User: How does a small helical binder grip a largely greasy surface while satisfying the polar groups scattered across it? The target is a VanZ family protein from Marinimicrobium.

Target: MTVPAWWRPLCRWQFVLLLAIYSYFGLTTASGPHIPQYNDKLMHFLGYGVAGWSITVALPGWPVWQRLLVLVAYSTGIEVIQHFLPPRTFSLGDILANIGGALLGLGSAELARRLAPNLSRTLLER

Starting minibinder: PIWLIAMQFHVLMFTLAAKYILPELKEELKELKEEGEEGEEVKKKIKEVEEDIKEVERVLKILKIIQKILNIIQIIQ

Advisor: It has to fit nonpolar surfaces together and find partners for any polar groups it shields from water. The structures and binding effects described here are plausible, but all are computed rather than measured. Each step makes substitutions in the best binder so far, called the reference.

User: Would H10N make the binder better?

Advisor: Probably, yes. In the binder's first helix, His10 hydrogen-bonds to target Gln14 and rests against Ser54. Asparagine gives up Ser54 but bonds to both Gln14 and Trp53 of the target, and binder Phe14 also reaches Trp53. The compact amide seems to suit this polar spot. This variant becomes the reference.

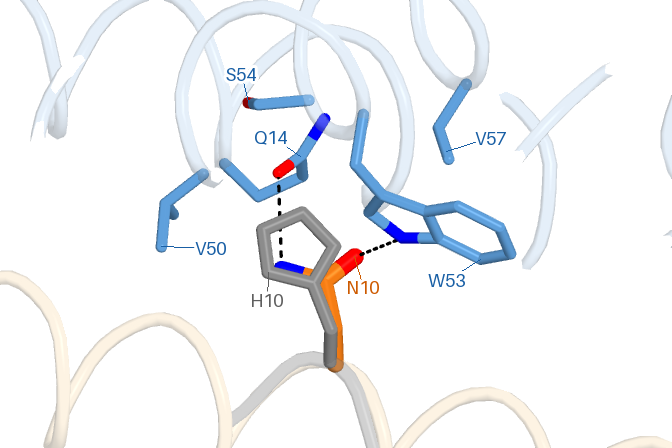
H10N near target Gln14, Trp53 and Ser54, with the old side chain gray, the new one orange and target residues blue. Here and below, any dashes link polar atoms that lie close in one sampled model; only those that persist from model to model count as bonds in the text.

User: Is binding preserved, improved or reduced following V59F?

Advisor: Reduced, according to the prediction. This second-helix position touches target Leu119 with either side chain. The ring finds no new partner and may be too bulky, so valine stays.

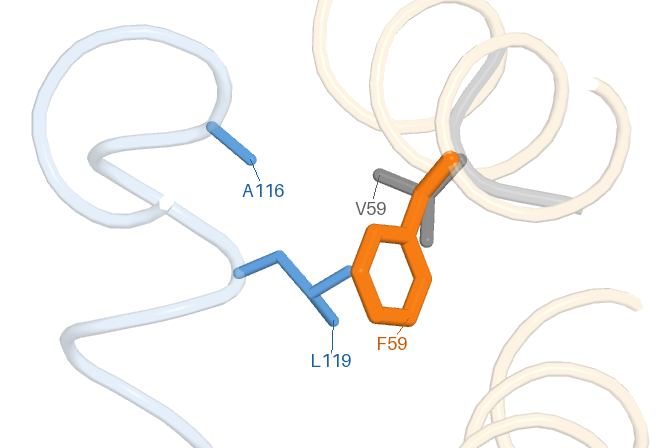
V59F beside target Ala116 and Leu119.

User: What is the expected outcome of K44E with V56T?

Advisor: Binding is predicted to be impaired, and neither is kept. Both lie in the second helix, where position 44 makes no lasting target contact. Binder Val56 leans on target Leu119, which threonine only grazes. Losing that nonpolar contact may outweigh a new hydrogen bond from binder Glu55 to target Asn118, though the substitutions are not tested separately.

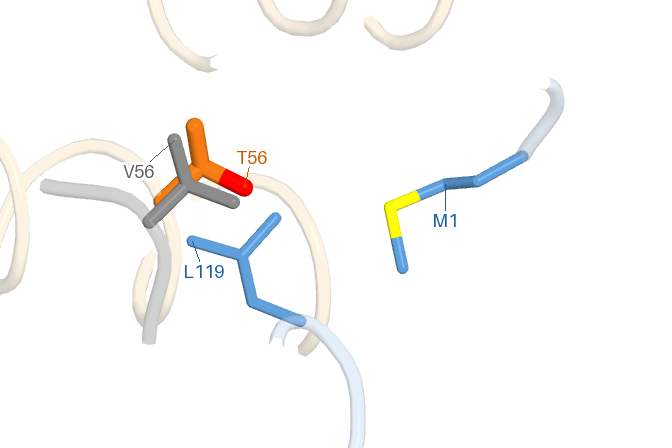
V56T near target Met1 and Leu119.

User: True or false: P23G with D52N changes binding very little.

Advisor: False; predicted binding improves, and both join the reference. Binder position 23 stays off the interface, though removing proline could relax the first helix. In the second, Asn52 keeps the hydrogen bond to target Asn118 but leaves Met1. Binder Ile21 gains contact with target Leu119 and Leu123, suggesting closer seating, but neither substitution can take sole credit.

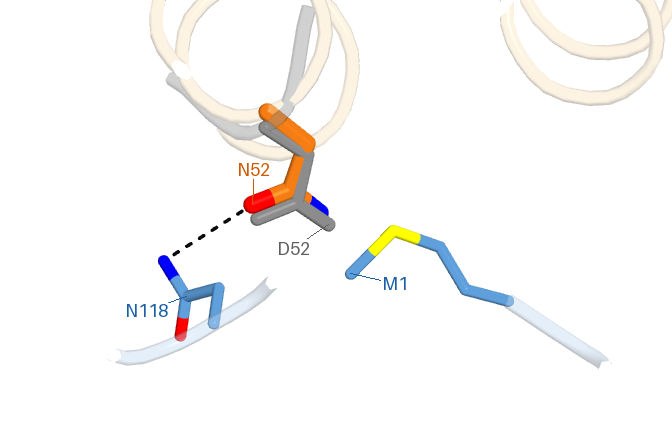
D52N beside target Met1 and Asn118.

User: What would you expect from applying N10H to this reference?

Advisor: Weaker binding is expected. Histidine keeps the hydrogen bond to target Gln14 but loses the one to Trp53, and binder Trp3 parts from target Val50. This supports a bridging role for Asn10, which stays.

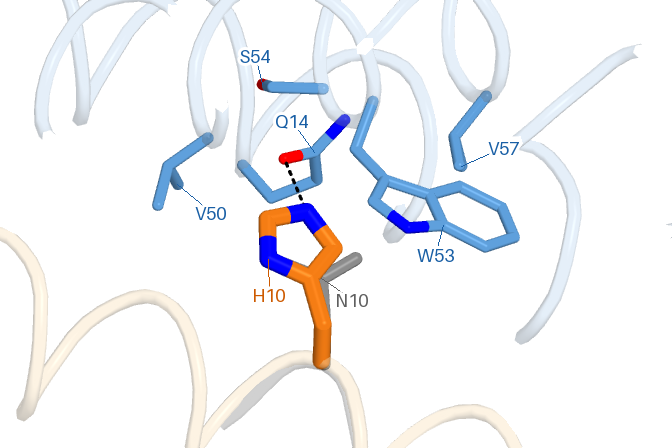
N10H among target Gln14, Val50, Trp53 and Ser54.

User: Would one anticipate I2P with M7A binding less well than the reference?

Advisor: No; better binding is predicted. At the start of the first helix, where proline is easily accommodated, Pro2 retains target Tyr22 and Phe25 while releasing target Ile21. Binder Ala7 touches target Val50, as methionine does. Binder Trp3 now reaches target Gly47, and binder Ala6 meets target Leu18, so the smaller pair may let the helix settle closer. Both carry forward.

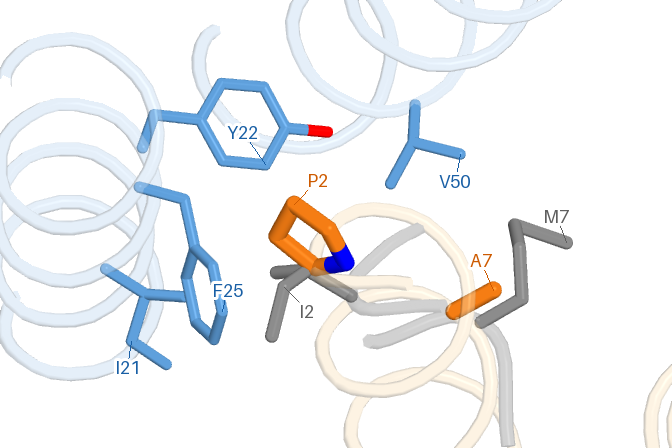
I2P and M7A with target Ile21, Tyr22, Phe25 and Val50.

User: Would A7L with V59D make the binder better?

Advisor: Probably not; it looks worse, so the reference stands. Binder Leu7 still meets target Val50, while Asp59 brings a charge against the target's nonpolar Ala116 and Leu119. Other contacts rearrange: binder Ala6 loses target Leu18, and binder Ile21 trades target Leu119 for Thr122. Added bulk, a partly buried charge or both could be responsible.

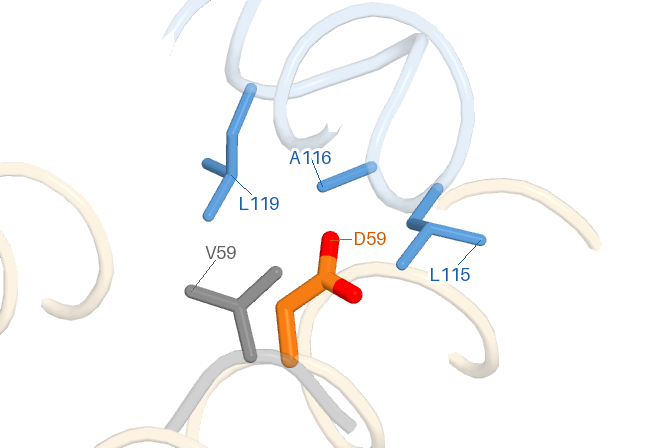
V59D near target Leu115, Ala116 and Leu119.

User: Do L16A and N71D together preserve, improve or reduce binding?

Advisor: They are predicted to preserve it. Alanine at binder position 16 still touches target Trp6, suggesting that leucine's length is dispensable. Position 71, in the second helix, has no stable target partner either way. With no clear gain, neither is adopted.

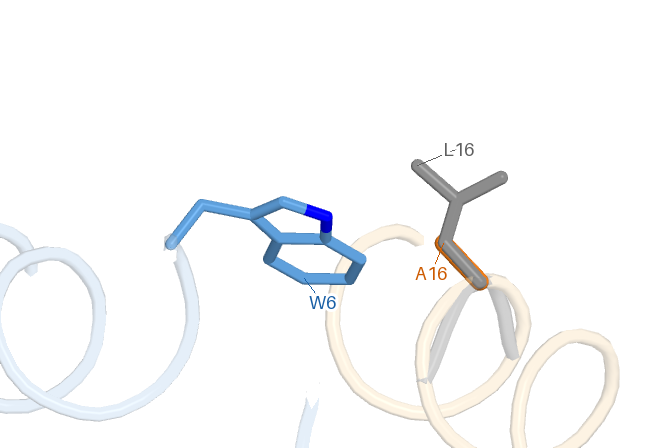
L16A beside target Trp6.

User: How should N52D with R58K compare with the reference?

Advisor: Likely comparable. Binder Asp52 keeps the hydrogen bond to target Asn118 and regains Met1. Further along the second helix, Lys58 bonds to the backbone of target Leu115, a residue that arginine only brushes. These extra contacts bring no evident benefit, and the reference is unchanged.

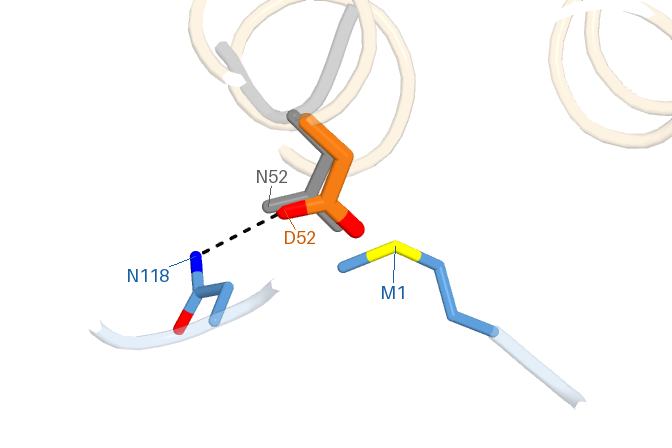
N52D beside target Met1 and Asn118.

User: True or false: N10H has little effect on the current reference.

Advisor: False; modelled binding deteriorates. The hydrogen bond to target Trp53 disappears again. Binder Trp3, Ala6 and Ala7 also lose target Gly47, Leu18 and Val50, respectively, as though the ring props the helix away. Asn10 remains.

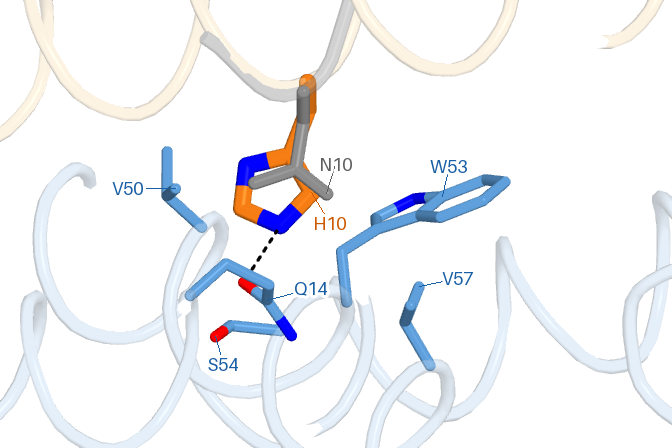
N10H with target Gln14, Val50, Trp53 and Ser54.

User: What would you expect from P2L with W3L?

Advisor: Much weaker binding is predicted. In the reference, binder Pro2 lies against target Tyr22 and Phe25, and binder Trp3 covers target Leu46, Gly47 and Val50. The variant cannot be placed reliably, so its contacts are unknown. Losing the broad indole ring is a plausible cause, but the proline replacement may matter too. Both are dropped.

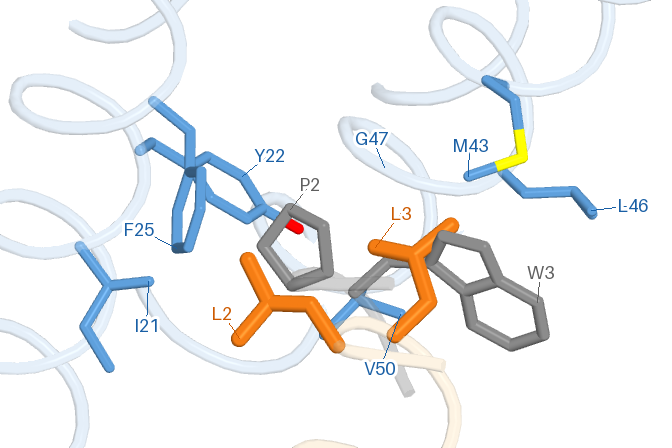
P2L and W3L with target Tyr22, Phe25, Leu46, Gly47 and Val50.

User: Would one anticipate A17L binding less well than the reference?

Advisor: Yes, the computed outcome is weaker binding. Ala17, in the binder's first helix, nestles against target Trp7 and Leu123. Leucine adds target Pro4 and Trp6, but binder Phe14 loses target Leu123 and Leu124, and binder Ala7 loses target Val50. The larger side chain seems to gain contacts at its neighbours' expense, so alanine stays.

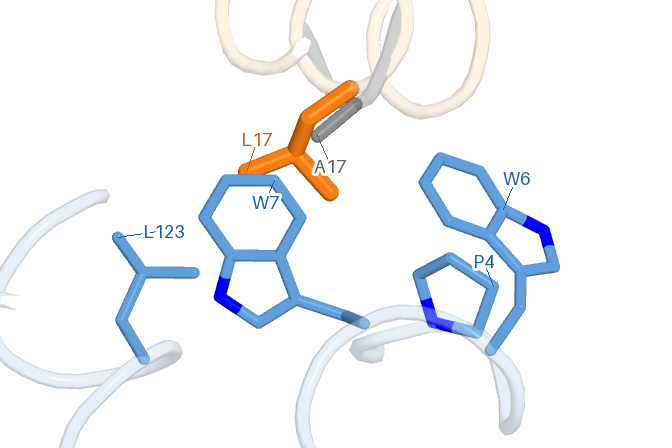
A17L among target Pro4, Trp6, Trp7 and Leu123.

User: Would A17K with E55G make the binder better?

Advisor: Probably not; it looks far worse, and neither is kept. Binder Lys17 reaches target Val3 and bonds to the backbone of Leu123. Glycine, however, removes binder Glu55's hydrogen bonds to the target backbone at Asn118 and Leu119, and may loosen the second helix. Binder Asn10 also loses its bond to target Trp53. Crowding and lost anchoring could both contribute.

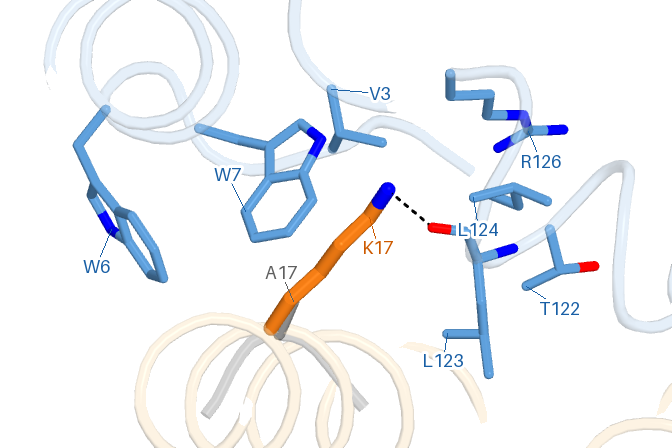
A17K near target Val3, Trp7 and Leu123.

User: Is binding preserved, improved or reduced following F9R with E24K?

Advisor: Reduced, in the model. Binder Phe9 lies against target Leu10 and Gln14, whereas arginine shifts to target Leu17. Further along the first helix, Glu24 hydrogen-bonds to target Thr2, while lysine finds no lasting partner. Either loss could explain the result, and the reference stands.

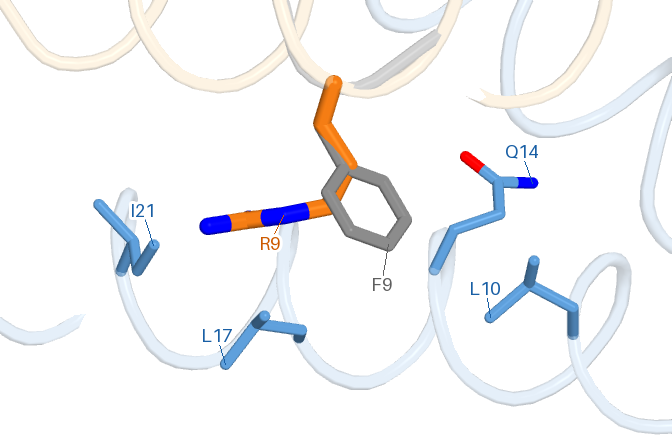
F9R near target Leu10, Gln14 and Leu17.

User: What is the expected outcome of A17L with L25Y?

Advisor: Binding is expected to be greatly impaired. Binder Leu17 again spreads onto target Pro4 and Trp6, and Tyr25 meets target Met1 as leucine does. Binder Ile21 loses target Met1 and Leu123, and binder Phe14 loses target Leu124. Since A17L alone costs less, tyrosine appears to compound the crowding. Neither carries forward.

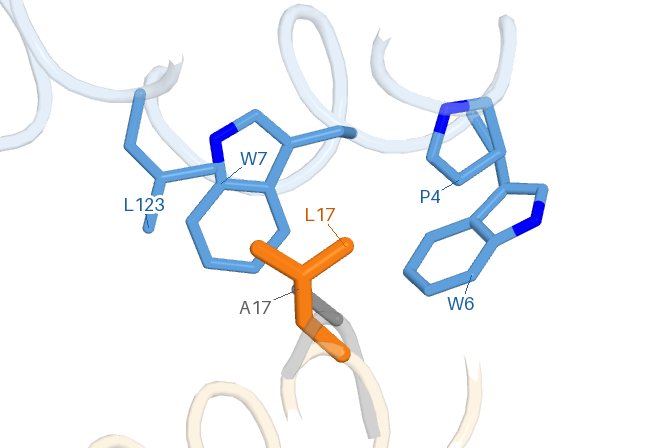
A17L with target Pro4, Trp6, Trp7 and Leu123.

User: True or false: N10H with N52D changes binding very little.

Advisor: False; computed binding deteriorates sharply, and the pair is discarded. Binder His10 touches target Trp53 without hydrogen-bonding to it, and the first helix again loses contacts with target Gly47, Leu18 and Val50. Binder Asp52 keeps target Asn118 and adds Met1. The contacts do not explain why this fares worse than N10H alone.

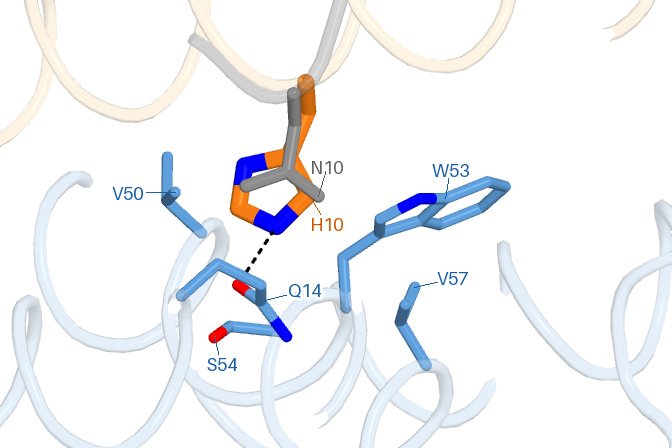
N10H beside target Gln14, Trp53 and Ser54.

User: What would you expect from P2Q with E55S?

Advisor: The expected result is weaker binding. Binder Gln2 retains target Tyr22 and Phe25 and adds target Ile21. Binder Ser55 only skims target Ala116, apparently too short to reach the backbone at Asn118 and Leu119. Those lost hydrogen bonds are a plausible cause, though this step does not isolate them. The reference holds.

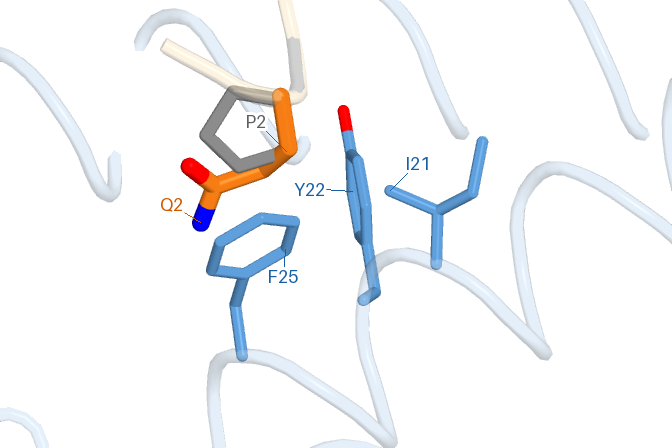
P2Q beside target Ile21, Tyr22 and Phe25.

User: Would one anticipate I21V with N52D binding less well than the reference?

Advisor: No, comparable binding is predicted. In the first helix, the shorter Val21 keeps target Met1 and Leu119 but loses Leu123. Binder Asp52 holds target Asn118 and adds Met1. The effects may be small or may cancel, and neither substitution is adopted.

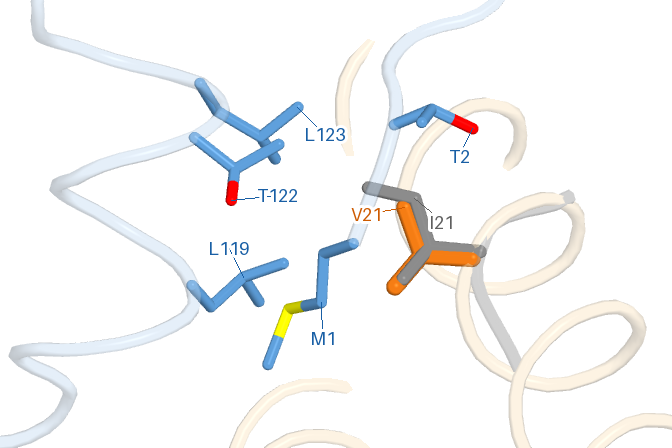
I21V among target Met1, Leu119 and Leu123.

User: Which design is best overall?

Advisor: The one carrying I2P, M7A, H10N, P23G and D52N. It is predicted to bind far better than the start, with a confidently modelled interface.

Final minibinder: PPWLIAAQFNVLMFTLAAKYILGELKEELKELKEEGEEGEEVKKKIKEVEENIKEVERVLKILKIIQKILNIIQIIQ

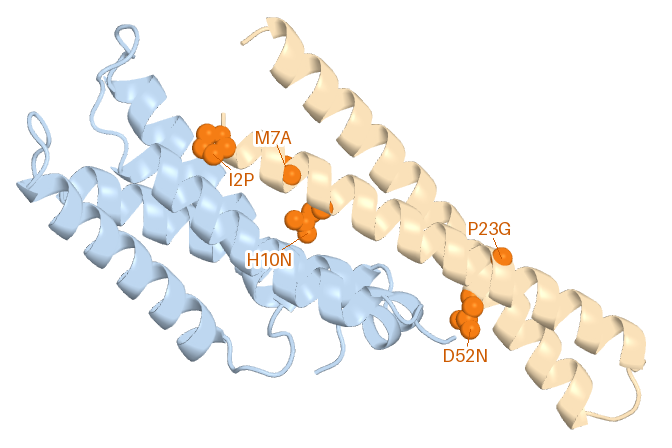
The final complex, with the target pale blue, the binder pale orange and side chains that differ from the start as orange spheres.

User: What does this target want from a binder?

Advisor: The predictions favor a closely seated first helix that mixes large nonpolar side chains with small ones. Binder Trp3, Phe9, Met13, Phe14 and Ile21 cover the greasy surface, while Pro2, Ala6, Ala7 and Ala17 appear to allow a close approach. On the second helix, they favor modest nonpolar residues, Val56 and Val59, against target Leu119.

They also favor polar groups with the reach to meet specific partners: binder Asn10 bridging target Gln14 and Trp53, binder Glu55 bonding to the target backbone at Asn118 and Leu119, and binder Glu24 meeting target Thr2. Binder position 52 bonds to target Asn118 as asparagine or aspartate, and seems to tolerate either while Asn10 is present.

The clearest things to avoid in the binder are histidine at 10, leucine at 17 and phenylalanine at 59. Paired substitutions also argue, less directly, against shrinking Trp3, shortening Glu55, reversing the charge at 24, making 56 polar, or placing charges at 9, 17 or 59.